# One minibinder, one target: working through side-chain swaps

The target is a phage-related protein from Bacteria candidate phyla, and the binder is a 64-residue minibinder.

Target sequence: MAWNIYFFQTARGEKVVKEFIKNLEGKTIGKISHNLDLLKIHGPFLGMPYSKKLTKEISELRIRGREEIRILYTFSKNSIYLLHAFKKKTQKTPKKEIKIAEERKNILDTI

Starting binder sequence: DENMKNVPEEEIREQAQAGLEALLSMGYTKKQIIATAKELKKMFEKKGFFPLALYKQYVIEFAQ

The predicted pose of the binder on its target:
């Protein structure tokens, strides 16, 4: 049974992760689409090498290739929310990226 | 597949333990976790996604 994936929206309705993805190379967009399909099928059972738990509530979808992309996501009410995306520059995910995802999850939880 | 390269088995095991804990905190029982992980493992072994199968095998083992 497939999971629904939603993009986080700012208070102004901006889908910040969707806009980030649109600006990537076509090949990278295709790889993201494939990894999102795996995430839909596996849901919270998705793991290494495609996903990595960063905190109790935040997971990281890992897109490897010419552009190294990370998409931070969470589970809420039987759905998956894509919270934050960035280009990887270091092996360890910087705390600032995790903090952005956590802040967005807190917003999601209060709505 | 670039996602398969340089993935140390120890990191897979560590992530499987964290994944199990997350599934339990979401309300899945160990029995549900084992059954679902076995089904997904079988599905993707036939497609050649063995690193996904290895992760799920560790989840099953740790849940037992």
């Amino acid at each position: 049974m497939a999971w629904n994936i939603y993009f986080f929206q700012t208070a102004r309705g901006e889908k910040v992760v969707k806009e980030f993805i649109k600006n990537l190379e076509g090949k990278t967009i295709g790889k993201i689409s494939h990894n999102l399909d795996l995430l839909k099928i596996h849901g919270p059972f998705l793991g290494m090498p495609y996903s990595k738990k960063l905190t109790k509530e935040i997971s990281e979808l890992r897109i490897r290739g010419r552009e190294e992309i990370r998409i931070l996501y969470t589970f809420s009410k039987n759905s998956i929310y894509l919270l934050h995306a960035f280009k990887k520059k270091t092996q360890k995910t910087p705390k600032k990226e995790i903090k952005i995802a956590e802040e967005r999850k807190n917003i999601l939880d209060t709505i | 597949d670039e996602n398969m390269k340089n993935v140390p088995e120890e990191e897979i095991r560590e992530q499987a333990q964290a994944g199990l804990e997350a599934l339990l905190s979401m309300g899945y029982t160990k029995k549900q976790i084992i059954a679902t992980a076995k089904e997904l493992k079988k599905m993707f072994e036939k497609k050649g996604f063995f690193p996904l199968a290895l992760y799920k095998q560790y989840v099953i083992e740790f849940a037992q």

Every structure and every binding effect described here is a computed prediction; nothing was measured.

## 1. I33W

The starting design serves as the first current lead. Its Ile33, in helix 2, packs against the target's Phe45. Can I order I33W without worrying about losing predicted binding?

No, predicted binding likely drops, and by a large margin. The model finds no bound arrangement it trusts, so the new contacts of Trp33 can't be read. One plausible reason is size: Trp is much bulkier than Ile and may not fit beside Phe45. The starting design remains the current lead.

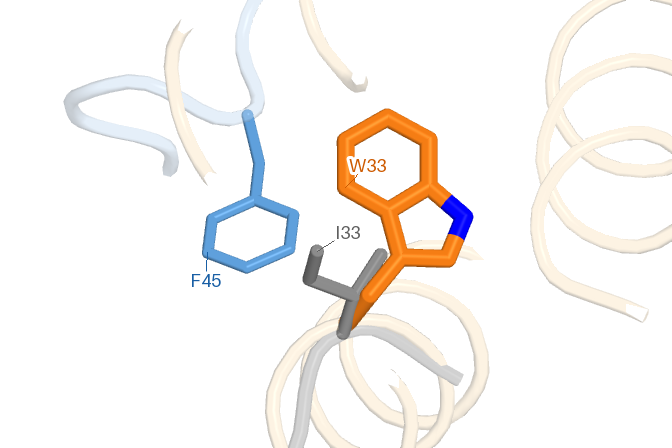
Close-up of I33W laid onto the earlier design's pose, with the old side chain gray, the new one orange and the target's Phe45 blue. In every panel, a dashed line is a polar contact in that particular model; only those that persist from model to model count as bonds in the text.

## 2. E2D

Glu2, in the binder's N-terminal loop, forms a salt bridge with the target's Lys31, packs on Arg64 and hydrogen-bonds to the backbone of Gly65. In what direction, if any, does E2D move predicted binding?

Upward, by a clear step. Asp2 keeps the salt bridge to Lys31, packs on Arg64 and Gly65, and gains a hydrogen bond from its own backbone to Arg64. The likely reason is that the shorter acid keeps its negative charge beside two basic target residues. E2D is carried forward as the new current lead.

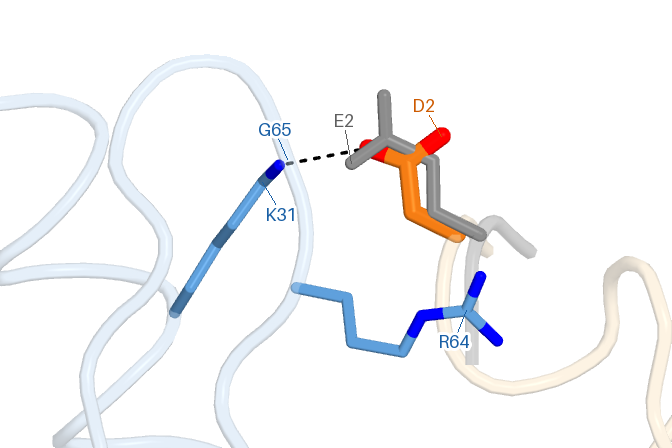
Close-up of E2D with the target's Lys31, Arg64 and Gly65.

## 3. E11Y + Q15W + P51I

Two of these swaps sit in helix 1: Glu11 packs on the target's Met48 and pairs with Lys52, while Gln15 packs on Met48 and Lys52 and hydrogen-bonds to the backbone of Lys53. Pro51, in helix 3, packs on the target's Pro49. Would you tell me whether this triple variant is predicted to bind more tightly or more loosely than the current lead?

Much more loosely, unfortunately. No reliable pose emerges, so the new contacts are unknown. Losing an acid near Lys52 may contribute, but the three swaps arrive together and can't be separated. The current lead is unchanged.

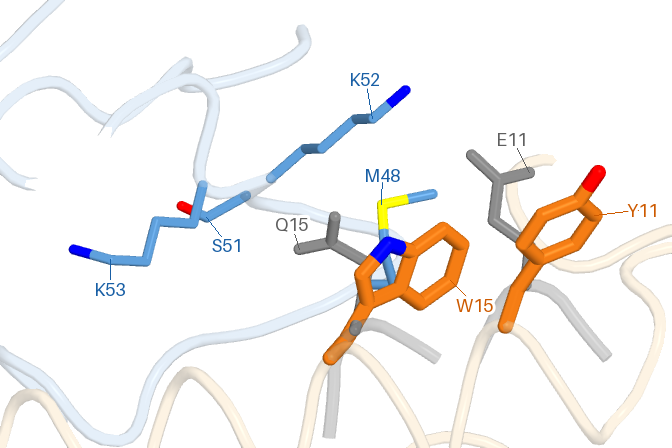
Close-up of Q15W and E11Y with the target's Met48, Ser51, Lys52 and Lys53.

## 4. P51T

Here Pro51 changes alone; in the current lead it packs on the target's Pro49. Relative to that lead, is P51T predicted to be a tighter or a looser binder?

Looser, by a wide margin. Thr51 still packs on Pro49, but the binder's N-terminus suffers: Asp1 loses its hydrogen bond to the target's Tyr50, and Asp2 loses its salt bridge with Lys31. New packing by Gln15, Met26 and Leu52 doesn't make up for this. Thr is more polar than Pro, which may suit this contact less well. The swap is dropped.

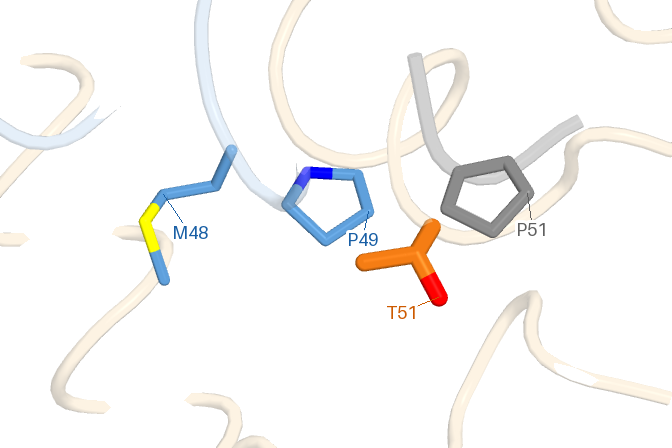
Close-up of P51T with the target's Met48 and Pro49.

## 5. A22H

Ala22, in helix 1, packs on the target's Lys53. My supervisor asked me to check this one: is the A22H version predicted to be a better binder than the current lead?

No, it's predicted to be a much poorer one. The model can't place the complex with confidence, which leaves the contacts of His22 unresolved. His is far larger than Ala, so crowding is a reasonable suspicion. The current lead keeps Ala22.

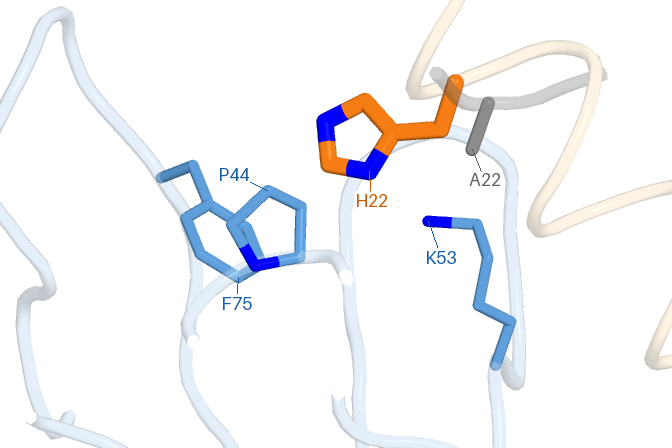
Close-up of A22H with the target's Pro44, Lys53 and Phe75.

## 6. L52Q

Leu52, in helix 3, packs on the target's Pro49 and Tyr50. Can I order L52Q without worrying about losing predicted binding?

No, a large predicted loss is likely. The bound pose becomes too uncertain to say what Gln52 touches. Gln is polar where Leu is greasy, and it probably makes a poorer partner for Pro49 and Tyr50. The swap goes no further.

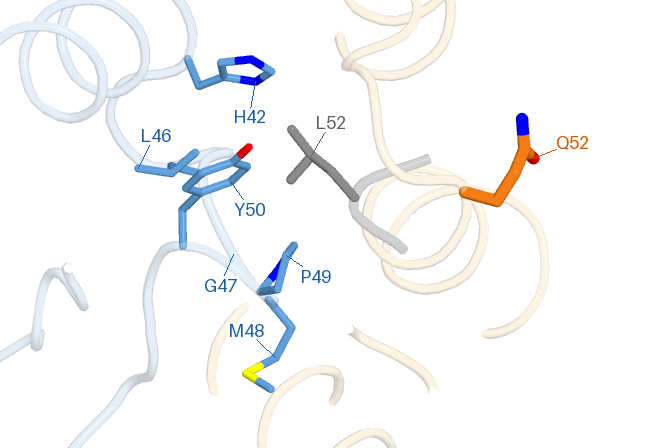
Close-up of L52Q laid onto the earlier design's pose, with the target's His42, Leu46, Gly47, Met48, Pro49 and Tyr50.

## 7. T36K + F49L + P51N

Thr36, in helix 2, packs on the target's Phe45. Phe49, in the loop before helix 3, only grazes Leu38 and Tyr50, and Pro51 packs on Pro49. In what direction, if any, does this combination move predicted binding?

Downward, and far. Lys36 still packs on Phe45 and Asn51 on Pro49, while Leu49 makes only slight contact with Tyr50. Lys56 gains a hydrogen bond to the backbone of Leu46, but Asp1, Asp2 and Asn3 all lose contacts. Polar side chains facing Phe45 and Pro49 may be part of the problem, though no single swap can be blamed. The current lead stands.

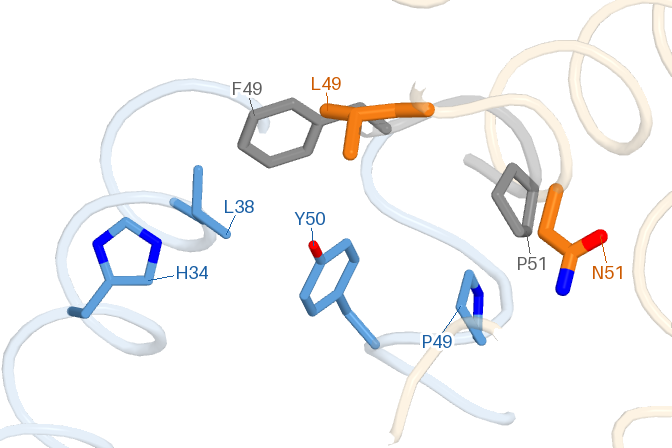
Close-up of P51N and F49L with the target's His34, Leu38, Pro49 and Tyr50.

## 8. N3L

Asn3, in the N-terminal loop, hydrogen-bonds to the backbone of the target's Pro49 and Arg62 and packs on Tyr50 and Arg64. Would you tell me whether N3L is predicted to bind more tightly or more loosely than the current lead?

More loosely, by a large margin. Leu3 packs on Pro49, Tyr50 and Arg64, but its side chain can't form hydrogen bonds, so those two are gone. Asp1 also loses its bond to Tyr50, and Asp2 its salt bridge with Lys31. The lost polar contacts probably outweigh the added packing. Asn3 stays.

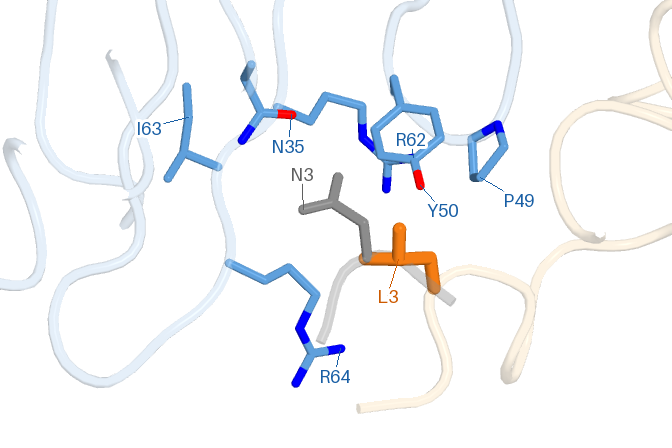
Close-up of N3L with the target's Asn35, Pro49, Tyr50, Arg62, Ile63 and Arg64.

## 9. E11V + L23V + Y28F

Glu11 packs on the target's Met48 and pairs with Lys52. Leu23, in helix 1, and Tyr28, in the loop after it, both pack on Pro44 and Phe45. Relative to the current lead, is this triple variant predicted to be tighter or looser?

Looser, and markedly so. With no dependable pose, none of the new contacts can be described. Val11 can't carry the charge that pairs with Lys52, which may matter, but the swaps were tried only as a set. The current lead is retained.

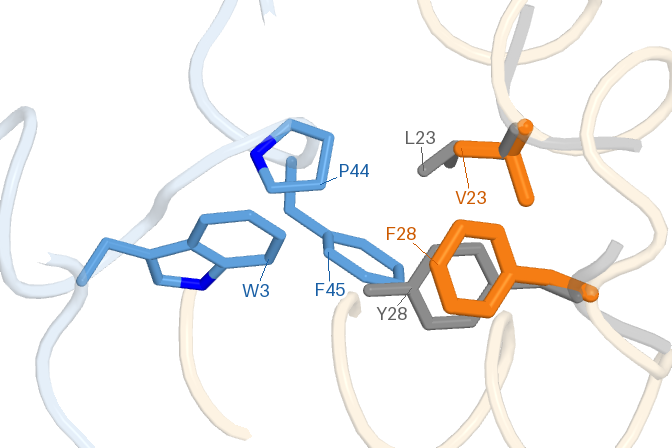
Close-up of Y28F and L23V laid onto the earlier design's pose, with the target's Trp3, Pro44 and Phe45.

## 10. N3R + V7I + L52K

Asn3 bonds to the backbone of the target's Pro49 and Arg62 and packs on Tyr50 and Arg64. Val7, also in the N-terminal loop, packs on Pro49, and Leu52 packs on Pro49 and Tyr50. Is this version predicted to be a better binder than the current lead?

No, it's predicted to be a far poorer one. The modelled complex is too unsure to show new contacts. Arg3 would put positive charge close to the target's Arg62 and Arg64, a likely source of repulsion, though the other two swaps may share the blame. Nothing is carried forward.

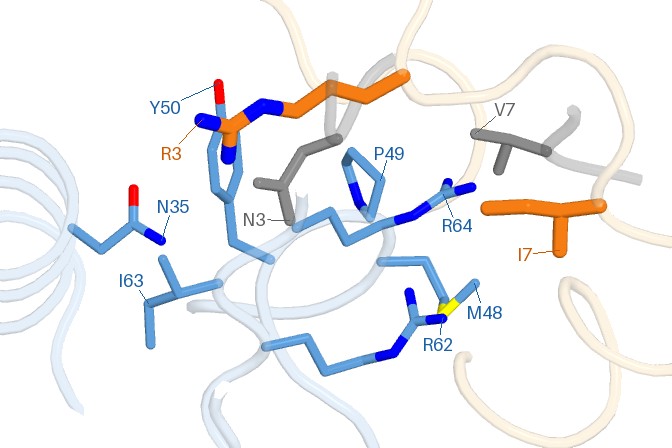
Close-up of N3R and V7I laid onto the earlier design's pose, with the target's Asn35, Met48, Pro49, Tyr50, Arg62, Ile63 and Arg64.

## 11. I33S

Back to Ile33, which packs on the target's Phe45. This time the replacement is small and polar. Can I order I33S without worrying about losing predicted binding?

No, predicted binding likely falls a long way. Again the pose can't be trusted, so Ser33's surroundings remain unknown. Ser offers little greasy surface to Phe45, which is probably a handicap. Ile33 stays in the current lead.

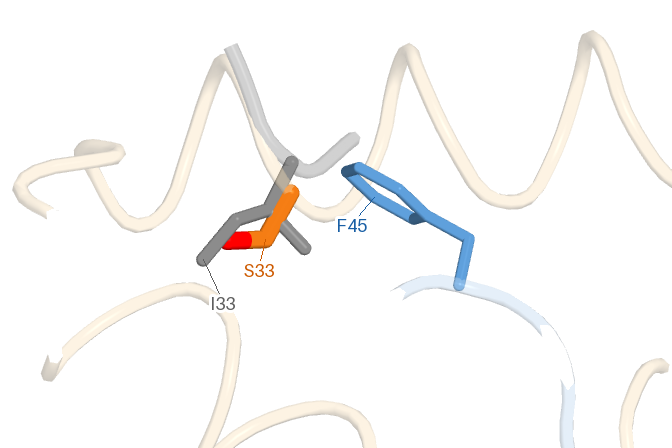
Close-up of I33S laid onto the earlier design's pose, with the target's Phe45.

## 12. L23F

Leu23 packs on the target's Pro44 and Phe45. In what direction, if any, does L23F move predicted binding?

Downward, by a large amount. Phe23 packs on the same two residues, and Lys56 even gains a hydrogen bond to the backbone of Leu46. Against that, Ala37 no longer packs on Phe45, nor Lys56 on His42. These modest changes don't fully explain so large a drop; the bulk of the aromatic ring may disturb the fit. The current lead keeps Leu23.

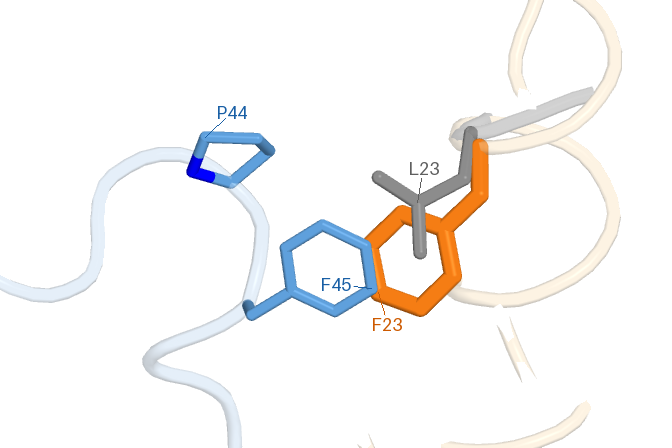
Close-up of L23F with the target's Pro44 and Phe45.

## 13. D2S + M4K + F49D

Asp2 holds the salt bridge with the target's Lys31, bonds to Arg64 through its backbone, and packs on Arg64 and Gly65. Met4, in the same loop, packs on Pro49 and Tyr50, and Phe49 grazes Leu38 and Tyr50. Would you tell me whether this variant is predicted to bind more tightly or more loosely than the current lead?

More loosely. Ser2 and Lys4 find no lasting target contact. Asp49 does hydrogen-bond to Tyr50, but Asp1 loses its own bond there and Asn3 lets go of Pro49 and Tyr50. Removing the charge that pairs with Lys31 is a likely cost, though the trio can't be untangled. The current lead holds.

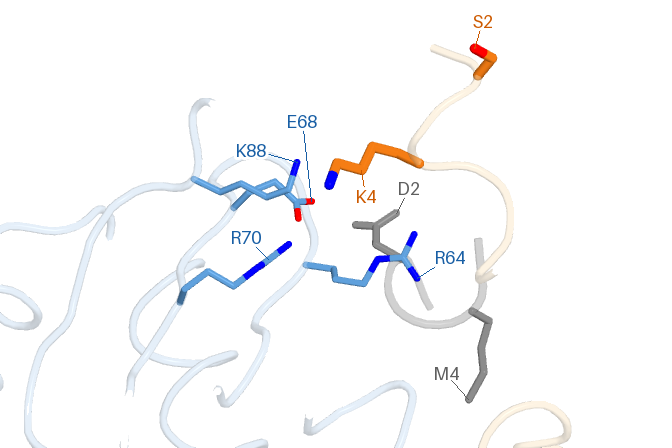
Close-up of M4K and D2S, the old binder laid onto the new pose, with the target's Arg64, Glu68, Arg70 and Lys88.

## 14. F49M

Phe49 now changes alone, from its slight contact with the target's Leu38 and Tyr50. Relative to the current lead, is F49M predicted to be a tighter or a looser binder?

Tighter, by a clear step. Met49 packs properly on Tyr50, and Lys56 gains a hydrogen bond to the backbone of Leu46. Some helix 2 packing disappears, from Ala37, Leu40 and Phe44. Met is greasy and flexible, which may help it settle against Tyr50. F49M becomes the new current lead.

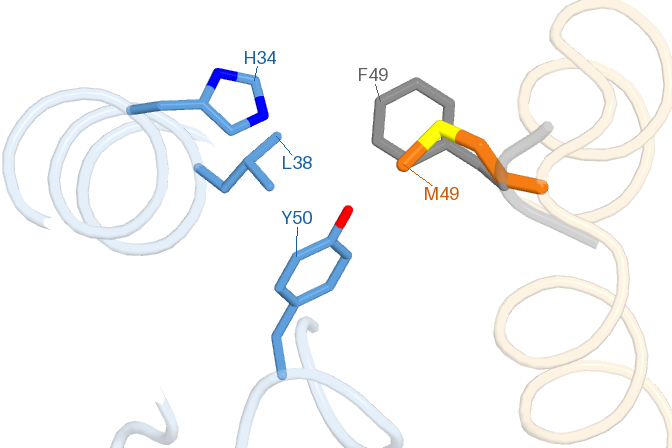
Close-up of F49M with the target's His34, Leu38 and Tyr50.

## 15. A22H + K46R + P51T

Ala22 packs on the target's Lys53 and Pro51 on Pro49, while Lys46, in helix 2, has no steady target contact. Is this version predicted to be a better binder than the current lead?

No, it's predicted to be a poorer one. His22 packs on Lys53 and Phe75, Thr51 stays on Pro49, and Arg46 remains without a steady partner. Asp1, however, loses its contacts with Tyr50, and Asp2 its salt bridge with Lys31. Those losses at the N-terminus plausibly matter most, but which swap causes them is unclear. The current lead is kept.

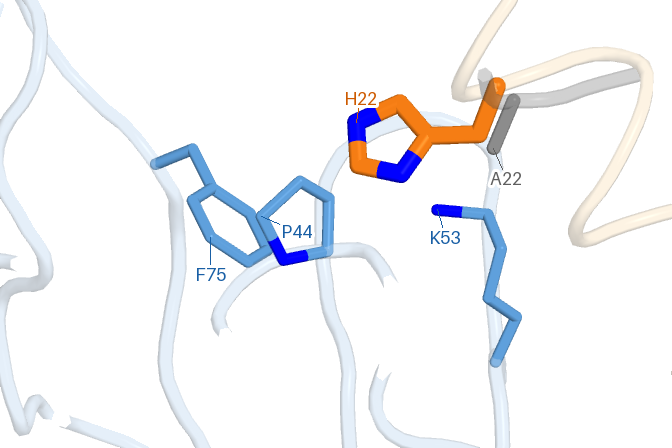
Close-up of A22H with the target's Pro44, Lys53 and Phe75.

## 16. N6G + A22H + A37S

Asn6, in the N-terminal loop, just brushes the target's Arg64. Ala22 packs on Lys53, and Ala37, in helix 2, has no steady contact. Can I order this combination without worrying about losing predicted binding?

No, a large predicted drop is likely. His22 packs on Lys53 and Phe75, Ser37 touches Phe45 lightly, and Gly6 makes no steady contact. Meanwhile Asp1, Asp2 and Asn3 each lose a contact. Gly may loosen the N-terminal loop, but that is only a guess with three swaps in play. The current lead remains.

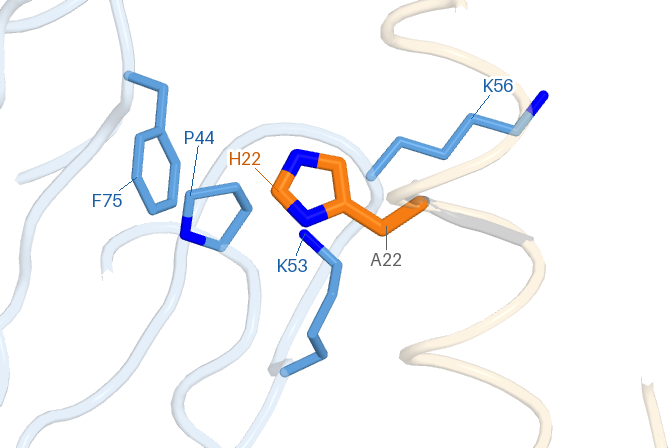
Close-up of A22H with the target's Pro44, Lys53, Lys56 and Phe75.

## 17. K5R + Q15L + Y55E

Lys5, in the N-terminal loop, bonds to the target's Arg64 through its backbone. Gln15 packs on Met48 and Lys52 and bonds to the backbone of Lys53. Tyr55, in helix 3, packs on Gly47 and Met48. In what direction, if any, does this set move predicted binding?

Downward, steeply. The pose is unsettled, so no new contacts can be named. Leu15 can't replace the hydrogen bond made by Gln15's side chain, one possible cause among three swaps. None is adopted.

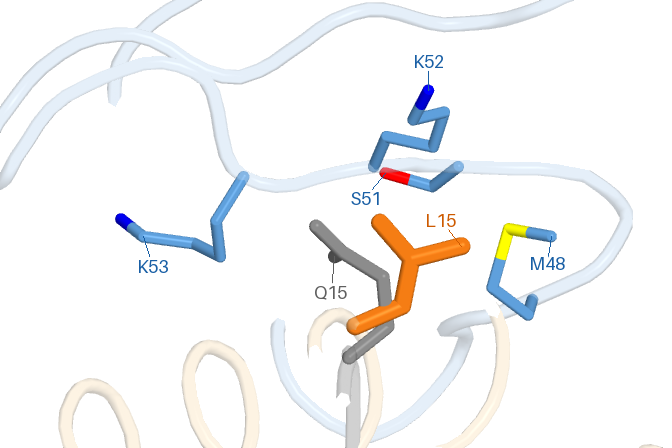
Close-up of Q15L laid onto the earlier design's pose, with the target's Met48, Ser51, Lys52 and Lys53.

## 18. Q15D + M49Y + K56M

Gln15 has the contacts just described, Met49 packs on the target's Tyr50, and Lys56, in helix 3, hydrogen-bonds to the backbone of Phe45 and Leu46. Would you tell me whether this variant is predicted to bind more tightly or more loosely than the current lead?

More tightly, by a clear step. Asp15 bonds to the backbone of Met48 and Lys53 and packs on Met48 and Lys52. Tyr49 stays on Tyr50, while Met56 only skims Phe45. Asn3 gains bonds to Asn35 and to the backbone of Arg64, although Glu11 loses Met48 and Lys52. An acid at 15 suits the nearby lysines, but the credit can't be divided. All three swaps enter the new current lead.

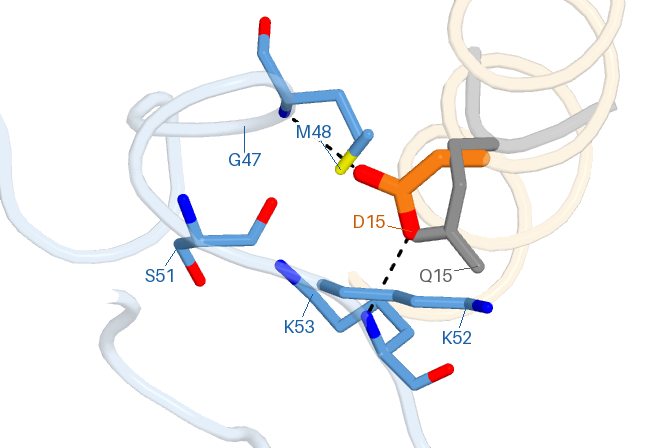
Close-up of Q15D with the target's Gly47, Met48, Ser51, Lys52 and Lys53.

## 19. G19Q + Y28W + P51V

Gly19, in helix 1, barely meets the target's Lys53; Tyr28 packs on Pro44 and Phe45, and Pro51 on Pro49. Relative to the current lead, is this variant predicted to be tighter or looser?

Looser. Gln19 gains a hydrogen bond to the backbone of Pro44 and Val51 keeps Pro49, but Trp28 packs only on Phe45. Asn3 loses its bonds to Asn35 and to the backbone of Pro49, and Asp2 its packing on Gly65. The weakened N-terminal loop may outweigh the gains, though no one swap can be singled out. The current lead stays as it was.

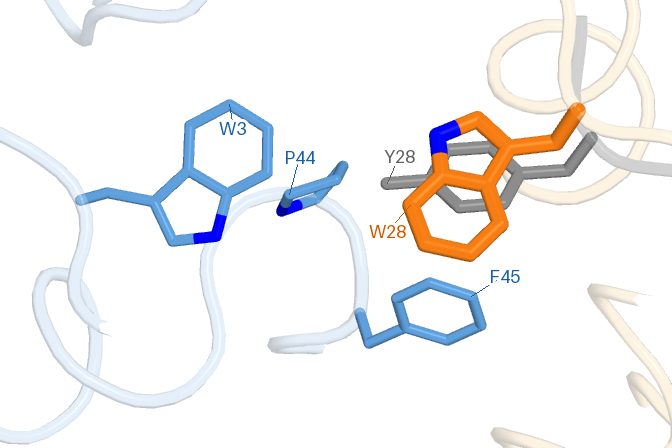
Close-up of Y28W with the target's Trp3, Pro44 and Phe45.

## The best design

The overall best is the design from step 18, which combines E2D, Q15D, F49Y and K56M. It is predicted to bind far better than the starting design.

Best binder sequence: DDNMKNVPEEEIREDAQAGLEALLSMGYTKKQIIATAKELKKMFEKKGYFPLALYMQYVIEFAQ

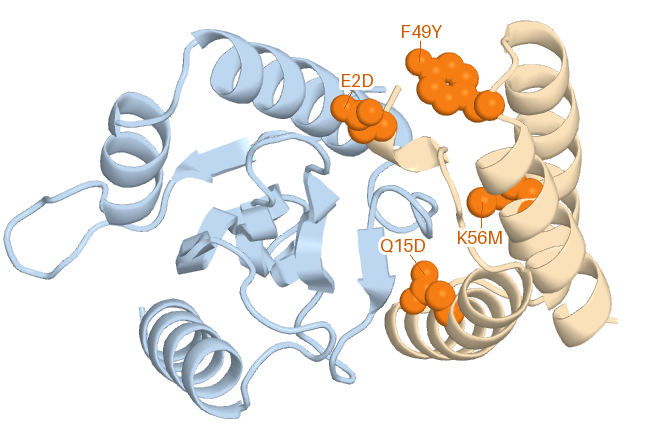
The whole complex, target pale blue and binder pale orange, with side chains that differ from the start shown as orange spheres.

## What this target wants from a binder

The predictions favor a binder that meets two kinds of surface at once. One is basic and polar, around the target's Lys31, Arg62 and Arg64. The binder's N-terminal loop serves it, with an acid at position 2, where Asp is favored over Glu, and Asn at position 3, whose side chain reaches the target's backbone. Leu at 3 is predicted to cost a great deal, and Arg fares badly in company with other swaps.

The other surface is greasy, built around Pro44, Phe45, Pro49 and Tyr50. Here the predictions favor keeping Leu23, Ile33, Pro51 and Leu52. Position 33 tolerates neither a large aromatic nor a small polar residue, position 23 does not welcome Phe, and position 52 does not welcome Gln. At 51, Thr alone is costly, and no set containing another replacement there does well. Tyr28 and Tyr55 also pack on the target, but their replacements were tried only in groups, so their own importance is less certain.

Beside Lys52 and Lys53, Ala22 is best left small: His alone is predicted to do much harm. Position 15 appears to suit a side chain that can hydrogen-bond, and Asp belongs to a successful set, whereas Trp and Leu appear only in failing ones.

Position 49 has room for improvement. Met alone helps, and Tyr arrives with a further gain shared by two other swaps; both pack on Tyr50. Leu and Asp appear there only in sets that lose.

What to avoid, then, is added bulk at tight positions, polar groups against the greasy patch, and anything that disturbs the N-terminal loop. Several losing variants keep their local packing yet lose contacts at Asp1, Asp2 or Asn3, so a swap is best judged by the whole interface, not only by its own neighbors.